We start with a nanobody of 119 residues, modelled against a rifampin ADP-ribosyl transferase from Lactobacillales. It sits on a surface made mostly of strands and loops.

Here is the target: MEKVHDEGPFYHGTKAELKIGDYLRAGFVSNYDSRVTMNHIYFTALKDGAGFAAQIAAGKAEVPHVYLVEPTGPYENDPNVTDKKFSGNPTRSYRSTAPLKVIAEVTDWTRQPQDKIDILRKKITTRATNSKTAIIN

And here is the starting design: EVQLVESGGGLVQPGGSLTLSCAASGFTVSSYLMAWYRQAPGKKRELVAGIRRNGSPFYMDSVKGRFTISRDNAKNSVYLQMNSLRAEDTAVYYCAALSDEPDDPRRYWGQGTLVTVSS

The predicted pose of the binder on its target:
Amino acid sequence: MEKVHDEGPFYHGTKAELKIGDYLRAGFVSNYDSRVTMNHIYFTALKDGAGFAAQIAAGKAEVPHVYLVEPTGPYENDPNVTDKKFSGNPTRSYRSTAPLKVIAEVTDWTRQPQDKIDILRKKITTRATNSKTAIIN
Amino acid sequence: EVQLVESGGGLVQPGGSLTLSCAASGFTVSSYLMAWYRQAPGKKRELVAGIRRNGSPFYMDSVKGRFTISRDNAKNSVYLQMNSLRAEDTAVYYCAALSDEPDDPRRYWGQGTLVTVSS
Repeated sequence: MEKVHDEGPFYHGTKAELKIGDYLRAGFVSNYDSRVTMNHIYFTALKDGAGFAAQIAAGKAEVPHVYLVEPTGPYENDPNVTDKKFSGNPTRSYRSTAPLKVIAEVTDWTRQPQDKIDILRKKITTRATNSKTAIIN
Repeated sequence: EVQLVESGGGLVQPGGSLTLSCAASGFTVSSYLMAWYRQAPGKKRELVAGIRRNGSPFYMDSVKGRFTISRDNAKNSVYLQMNSLRAEDTAVYYCAALSDEPDDPRRYWGQGTLVTVSS
């Protein structure tokens, strides 16, 4: 297994309201398959990628947040997006079993139109129920 | 007792430079994530730059390329070199120590030092 060389800064998108010093942990239900409880916490070095994830998590009803985070333990490439459509890890996406420490909230990320988010949420749900591709947990 | 004491703030013209210092006592700066935050009047406190326990720095986009954070373990101090200063850099600057151990909420703040960038 190759060592991860990306030192950030790193971001996490969520619907949760957090403060400087709070921790983000694994244990949430997958956005891709409601039968799966994720055993890793996910983050990215791409601010707008975290923003997109936050909008997916929040949907219409909740407020998306993007936090600058520091991993508190080892992390690896996200296997769900690494070497898939594109070689390598172009989204600079990672995961860890250790919590992330919240360092700041960032607000200067690009929002996608809500109708696009709604369409993608539907596609994700449909694919999870009938897909050949399993979530790598 | 833990203390963080900032110094080096002052009045400077746009395009100028300042070096901020943060002297720590009661703990070893290399054992914490050390960071600089700033707060302009009427705004929330925002992160500027940090330096990890292993010495690896990181910067917010607004200051990247203009500011440099560094650490001197022998003097138990952290510095912020600020170059190409702009009016929007005007703020009170705070040194902070954040534990990066899981589930350790400890964080320490200094008193702040004022930086004013004005013609």

Every structure and every effect on binding that we discuss is computed, and none is measured. Residues are numbered sequentially along each chain, with no antibody numbering scheme.

The binder's framework residues Y37, L47 and M60 cover a hydrophobic patch formed by target I20, L68, I103 and A104. From CDR1 and CDR2, L33 and R52 meet target E70, and S56 reaches target E7. CDR3 runs past target Y23, R25, T72, P99 and K101. We make each mutant from the best design so far and compare it with that design, carrying a mutation forward only if it ranks higher.

## Mutant 1: D103L

We begin in CDR3 with D103L, which is disfavored by the calculation. The aspartate forms a salt bridge with target R25 and a backbone hydrogen bond to target Y23. Leucine cannot pair with an arginine's charge, which may be the cost, but the mutant has no reliable placement in which to check.

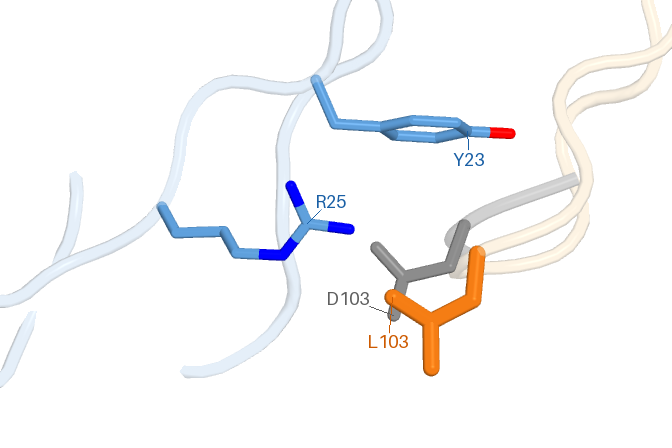
Here is D103L beside target Y23 and R25, with the old side chain gray, the new one orange and the target's residues blue. Here and below, any dashes link polar atoms that lie close in one sampled model; the discussion ignores those that don't recur across predictions.

## Mutant 2: P102L

One residue earlier, P102L is predicted to be damaging. The proline rests against target T72 and P99, and with leucine the binder's position becomes uncertain. Both side chains are nonpolar, but only proline restricts the backbone, so the loop may depend on that stiffness.

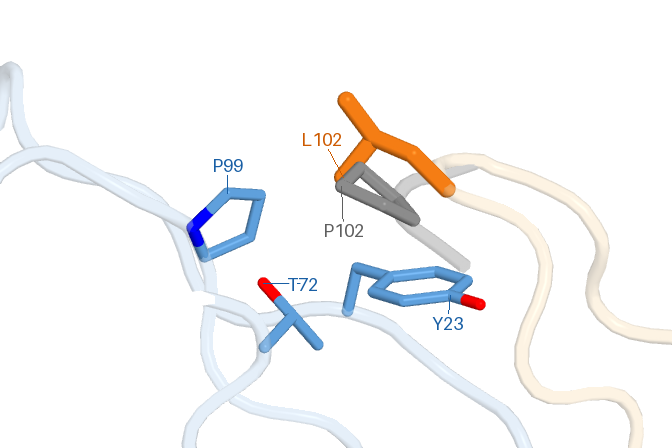
We see P102L with target Y23, T72 and P99.

## Mutant 3: S56K

In CDR2, S56K is predicted to be tolerated, with no real gain. Serine's hydrogen bond to target E7 gives way to a salt bridge and packing with the same residue. Elsewhere, binder R107 gains contact with target I20 while binder P102 leaves target T72. An added charge pair need not pay, perhaps because both charges are already comfortable in water.

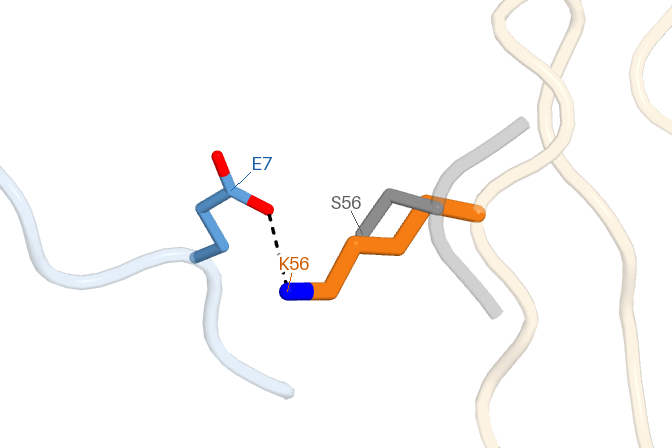
This view shows S56K next to target E7.

## Mutant 4: D103E

Back in CDR3, the calculation is indifferent to D103E. Glutamate keeps the salt bridge with target R25, although the backbone hydrogen bond to target Y23 goes. Set beside the leucine mutant, this suggests that in the starting design the negative charge matters more than the side chain's length.

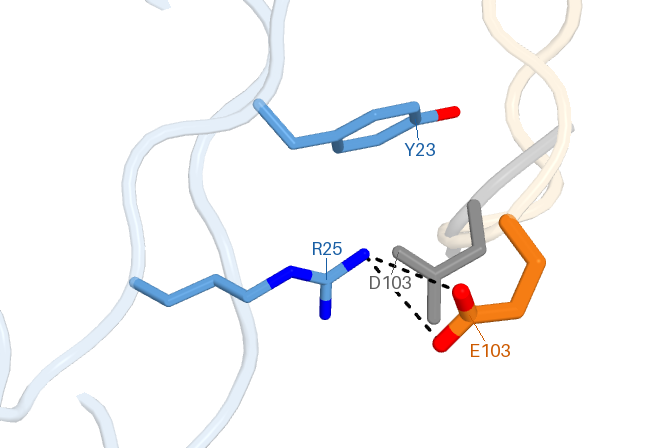
D103E is drawn with target Y23 and R25.

## Mutant 5: E101Y

E101Y, in the same loop, is disfavored by the calculation. The glutamate hydrogen-bonds to target Y23 through its backbone, which tyrosine could also do in principle. Yet the mutant cannot be placed with confidence, and the original contact does not tell us why.

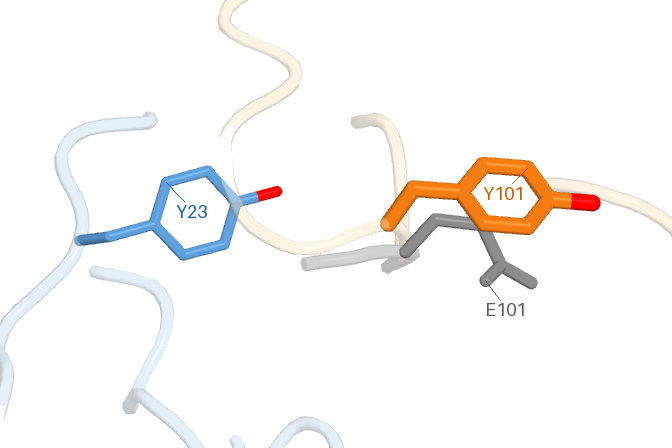
Here we have E101Y alongside target Y23.

## Mutant 6: S56L

Returning to CDR2, we find S56L predicted to be neutral. Leucine lies against target E7, where serine makes a hydrogen bond. Small polar, charged and hydrophobic side chains all rank alike here, so this contact probably contributes little. The starting design remains the best design so far.

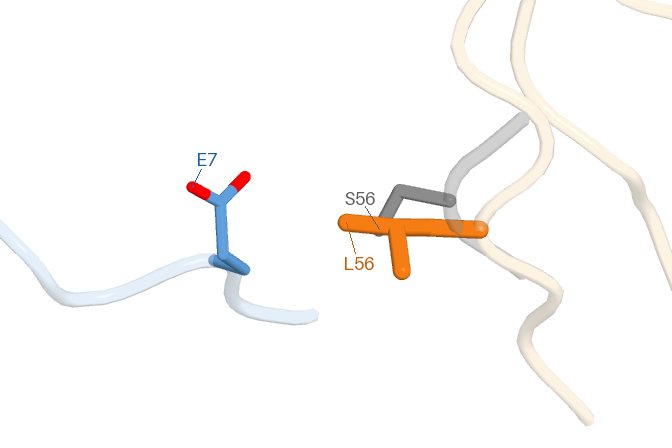
The close-up shows S56L and target E7.

## Mutant 7: L33Y

In CDR1, L33Y is strongly favored by the calculation, and we carry it forward. Leucine touches only target E70, whereas tyrosine spans E70, K101 and I103. Other parts of the binder adjust too: F58 settles against target P9 and L68, and D100 forms a salt bridge with target K101, though P102 loses target T72. A reasonable reading is that the broad ring fills space across the strands and helps seat the neighboring loops.

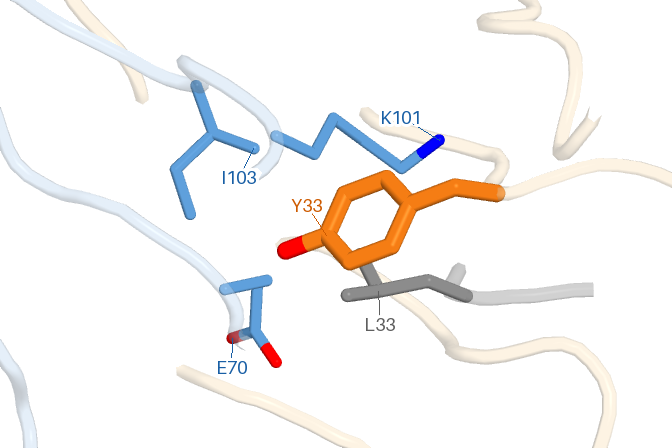
L33Y appears among target E70, K101 and I103.

## Mutant 8: E101G

With Y33 in place, the CDR3 mutation E101G is predicted to be severely damaging. The glutamate now only grazes target Y23, and glycine actually makes a backbone hydrogen bond to it, so the contacts do not explain the loss. Since tyrosine also fares poorly here, glutamate may support the loop's shape or charge.

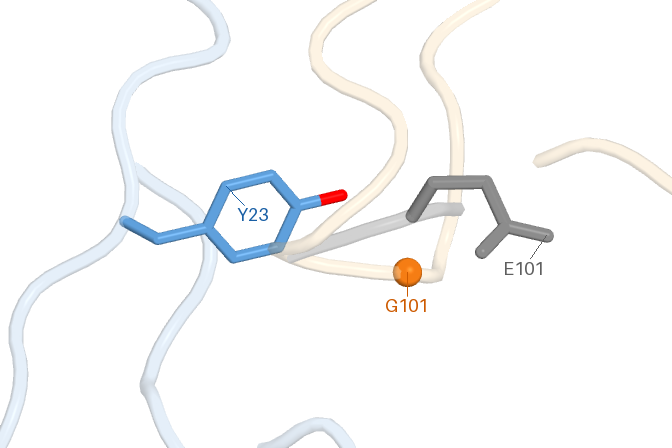
We look at E101G near target Y23.

## Mutant 9: P105W

Further along CDR3, P105W is heavily disfavored by the calculation. Proline lies against target Y23, and the tryptophan mutant finds no convincing position on the target. Its much larger ring may not fit, or the loop may need proline's constraint. This mutation cannot separate the two.

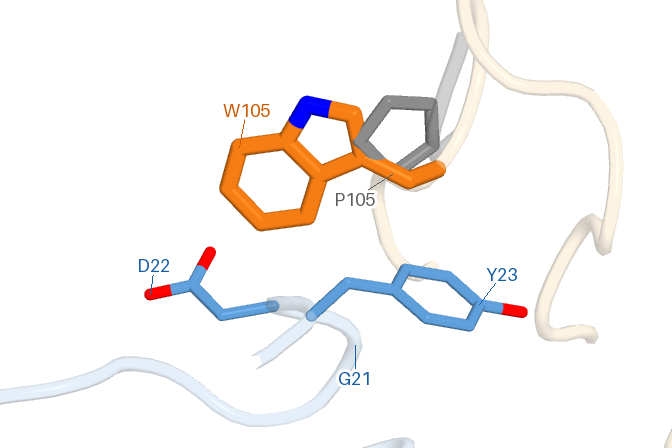
P105W is laid onto the earlier design's pose, with target G21, D22 and Y23.

## Mutant 10: R52E

Reversing a charge in CDR2 with R52E is predicted to be very damaging. Arginine forms a salt bridge with target E70, and with glutamate the modelled complex is unreliable. The likely reason is that an attraction becomes a repulsion between two acids.

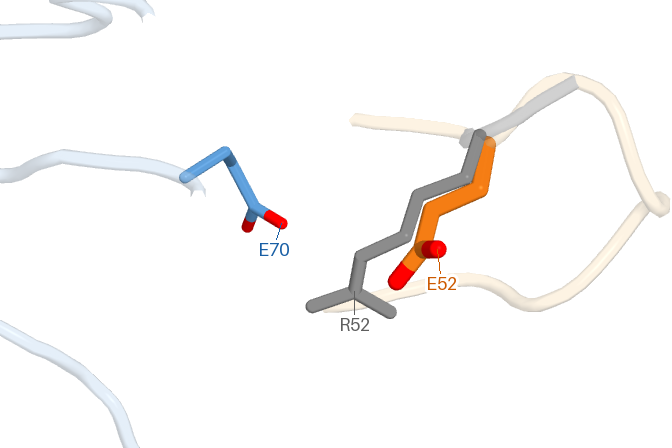
R52E is superimposed on the earlier design's pose, beside target E70.

## Mutant 11: R107K

R107K keeps a positive charge in CDR3, and the calculation strongly disfavors it. Arginine hydrogen-bonds to the backbone of target I20 and forms a salt bridge with target D22. Lysine keeps only the hydrogen bond. Binder D100 also loses target K101, and binder P102 loses target Y23 and R25, while binder E101 regains its backbone bond to Y23. The cost may lie in this wider rearrangement, which shows how far a conservative swap can reach.

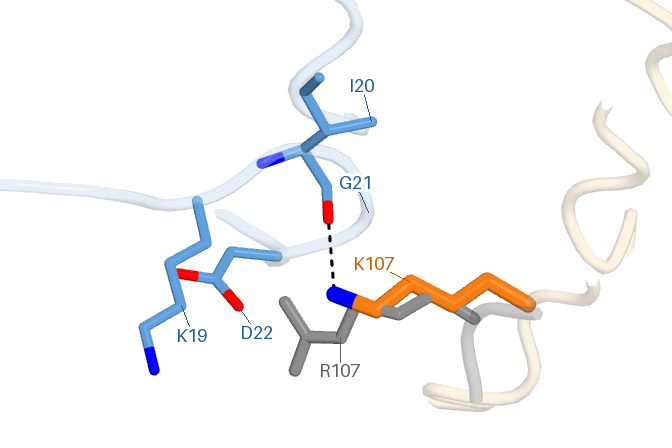
Around R107K we see target K19, I20, G21 and D22.

## Mutant 12: D100Y

Also in CDR3, D100Y is predicted to be advantageous, and it joins L33Y in the best design so far. The aspartate's salt bridge with target K101 is exchanged for a hydrogen bond from tyrosine to target E70. Binder R52 gains a hydrogen bond to the backbone of target E7, and the backbone of binder E101 gains one to target Y23.

There are apparent costs as well. Binder M60, P102 and D103 lose their respective contacts with target L68, Y23 and R25, and binder D61 approaches the like charge of target D108. Presumably the new hydrogen bonds outweigh these, and the R25 salt bridge seems dispensable in this arrangement.

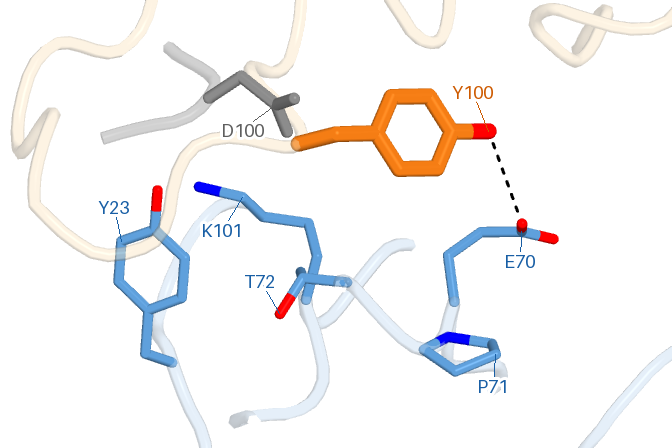
D100Y is shown with target Y23, E70, P71, T72 and K101.

## Mutant 13: P102R

Two residues along, P102R is sharply disfavored by the calculation. Here the proline contacts target P99 and makes a backbone hydrogen bond to target R25. Arginine, like leucine before it, leaves the binder without a trustworthy placement. Two such different replacements point toward a need for proline's own shape.

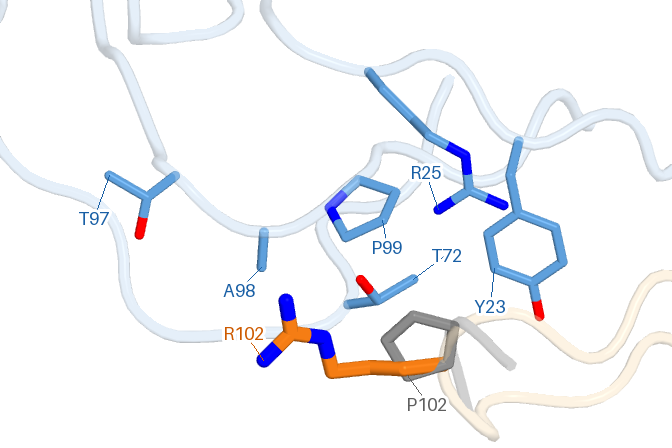
This is P102R amid target Y23, R25, T72 and P99.

## Mutant 14: S99I

For S99I, near the start of CDR3, the predicted damage is large. Serine's backbone hydrogen-bonds to target K101, and no dependable complex emerges with isoleucine. Because isoleucine branches right beside the backbone, it may crowd a stretch that must lie close to the target.

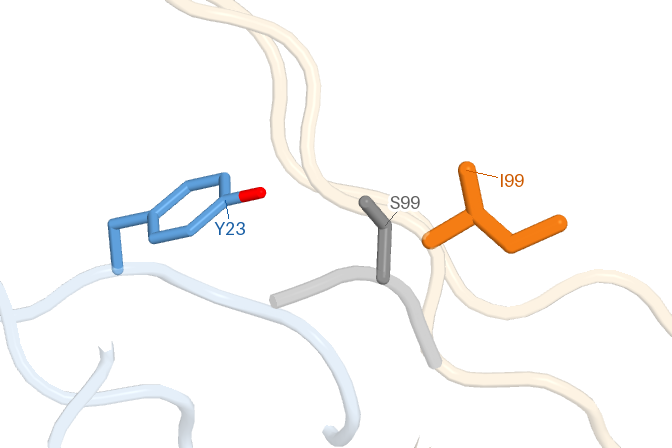
S99I is overlaid on the earlier design's pose, next to target Y23.

## Mutant 15: R107D

The CDR3 charge reversal R107D is favored by the calculation, so we keep it along with L33Y and D100Y. Arginine engages target I20, G21 and D22. Aspartate gives these up for a salt bridge with target K101, the lysine that lost its acidic partner with D100Y.

The loop resettles, with P102 against target Y23 and T72, and P105 against target Y23. Meanwhile binder L98 leaves target K101, and binder P102 and D104 lose backbone bonds to target R25 and Y23, respectively. Notice that lysine and aspartate both give up target D22, with opposite outcomes. The difference may be that aspartate finds a new partner and the prolines gain packing.

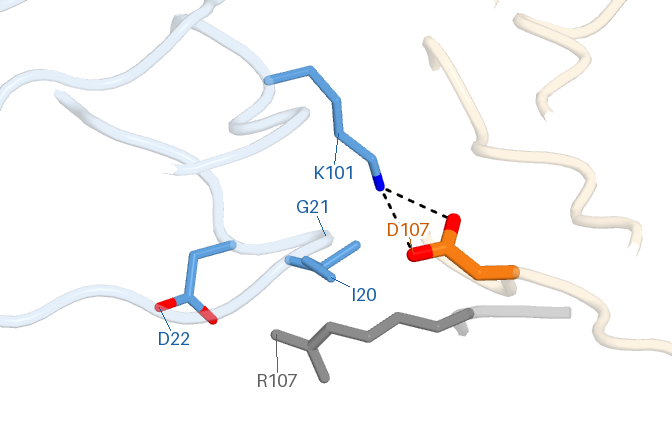
R107D is pictured with target I20, G21, D22 and K101.

## Mutant 16: R52E

On this updated design, R52E is again strongly disfavored by the calculation. The CDR2 arginine now lies along target E70, pairs with its charge and hydrogen-bonds to the backbone of target E7. Glutamate's side chain can supply neither the positive charge nor the hydrogen-bond donor, which plausibly explains why its placement is once more uncertain.

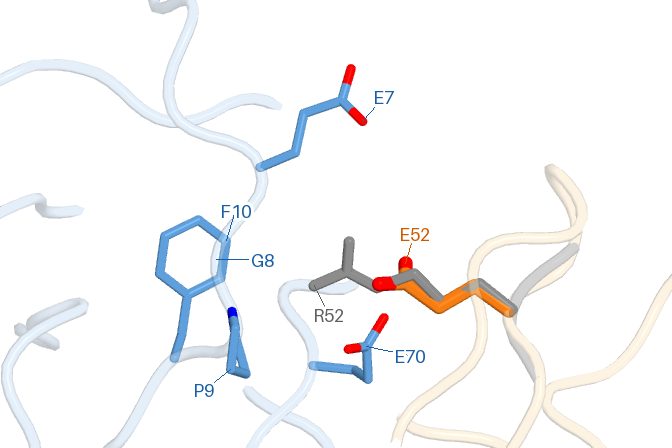
R52E is set onto the earlier design's pose, with target E7, G8, P9, F10 and E70.

## Mutant 17: Y100N

In CDR3, Y100N is predicted to be tolerated without improving anything, so tyrosine stays. Tyrosine touches target E70 and hydrogen-bonds to it. Asparagine instead bonds to the backbone of target P71 and contacts target T72. An aromatic ring therefore seems optional, and an uncharged hydrogen-bonding side chain may be enough.

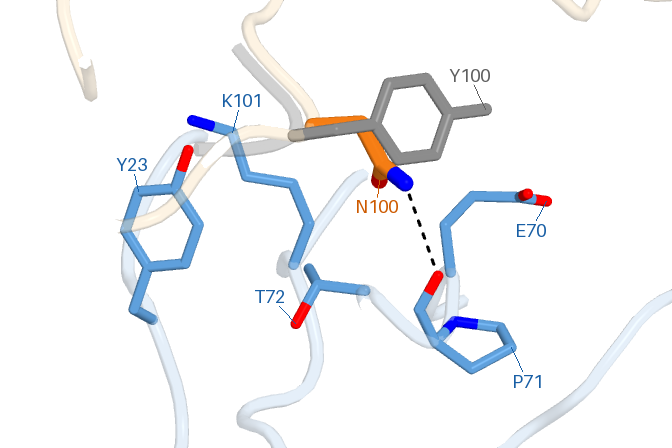
We see Y100N with target Y23, E70, P71, T72 and K101.

## Mutant 18: S99Q

Next door, S99Q is neither favored nor disfavored by the calculation, and we retain serine. Glutamine preserves the backbone hydrogen bonds to target Y23 and K101. Serine's additional bond to Y23 goes, as does the contact of binder L98 with target I20. Since a longer side chain fits in this design, isoleucine's earlier trouble may reflect its branching or nonpolar character more than its size.

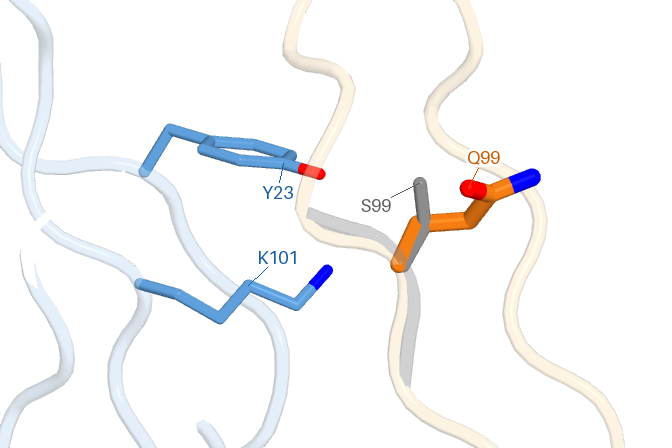
S99Q is displayed beside target Y23 and K101.

## What the target asks of a binder

The best design overall carries L33Y, D100Y and R107D. It ranks far above the start, and its interface is predicted with confidence.

Here is its sequence: EVQLVESGGGLVQPGGSLTLSCAASGFTVSSYYMAWYRQAPGKKRELVAGIRRNGSPFYMDSVKGRFTISRDNAKNSVYLQMNSLRAEDTAVYYCAALSYEPDDPRDYWGQGTLVTVSS

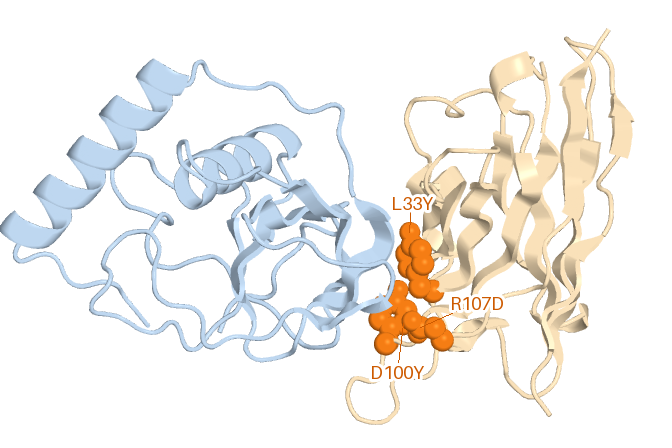
The whole final complex has the target in pale blue and the binder in pale orange, with orange spheres for the side chains that differ from the start.

The predictions favor a binder that covers the target's hydrophobic strands and satisfies the charges of target E70 and K101. Binder Y37, L47, F58, M60, L98 and W109 provide the cover, over target P9, I20, L68, I103, A104 and V106, although no mutant tests them. Tyrosine at binder position 33, reaching from target E70 to I103, gives the largest predicted gain. For the charges, the calculation prefers arginine at binder position 52, facing E70, and aspartate at 107, facing K101.

Along CDR3, it favors prolines at 102 and 105 against target Y23, and glutamate at 101. It accepts serine or glutamine at 99, where the backbone makes the shared hydrogen bonds, and tyrosine or asparagine at 100. Position 103 takes either acid while it pairs with target R25, and position 56 in CDR2 accepts everything tried.

In the binder, the predictions advise against an acid at 52, isoleucine at 99, glycine or tyrosine at 101, leucine at 103, lysine at 107, and bulky replacements for either CDR3 proline.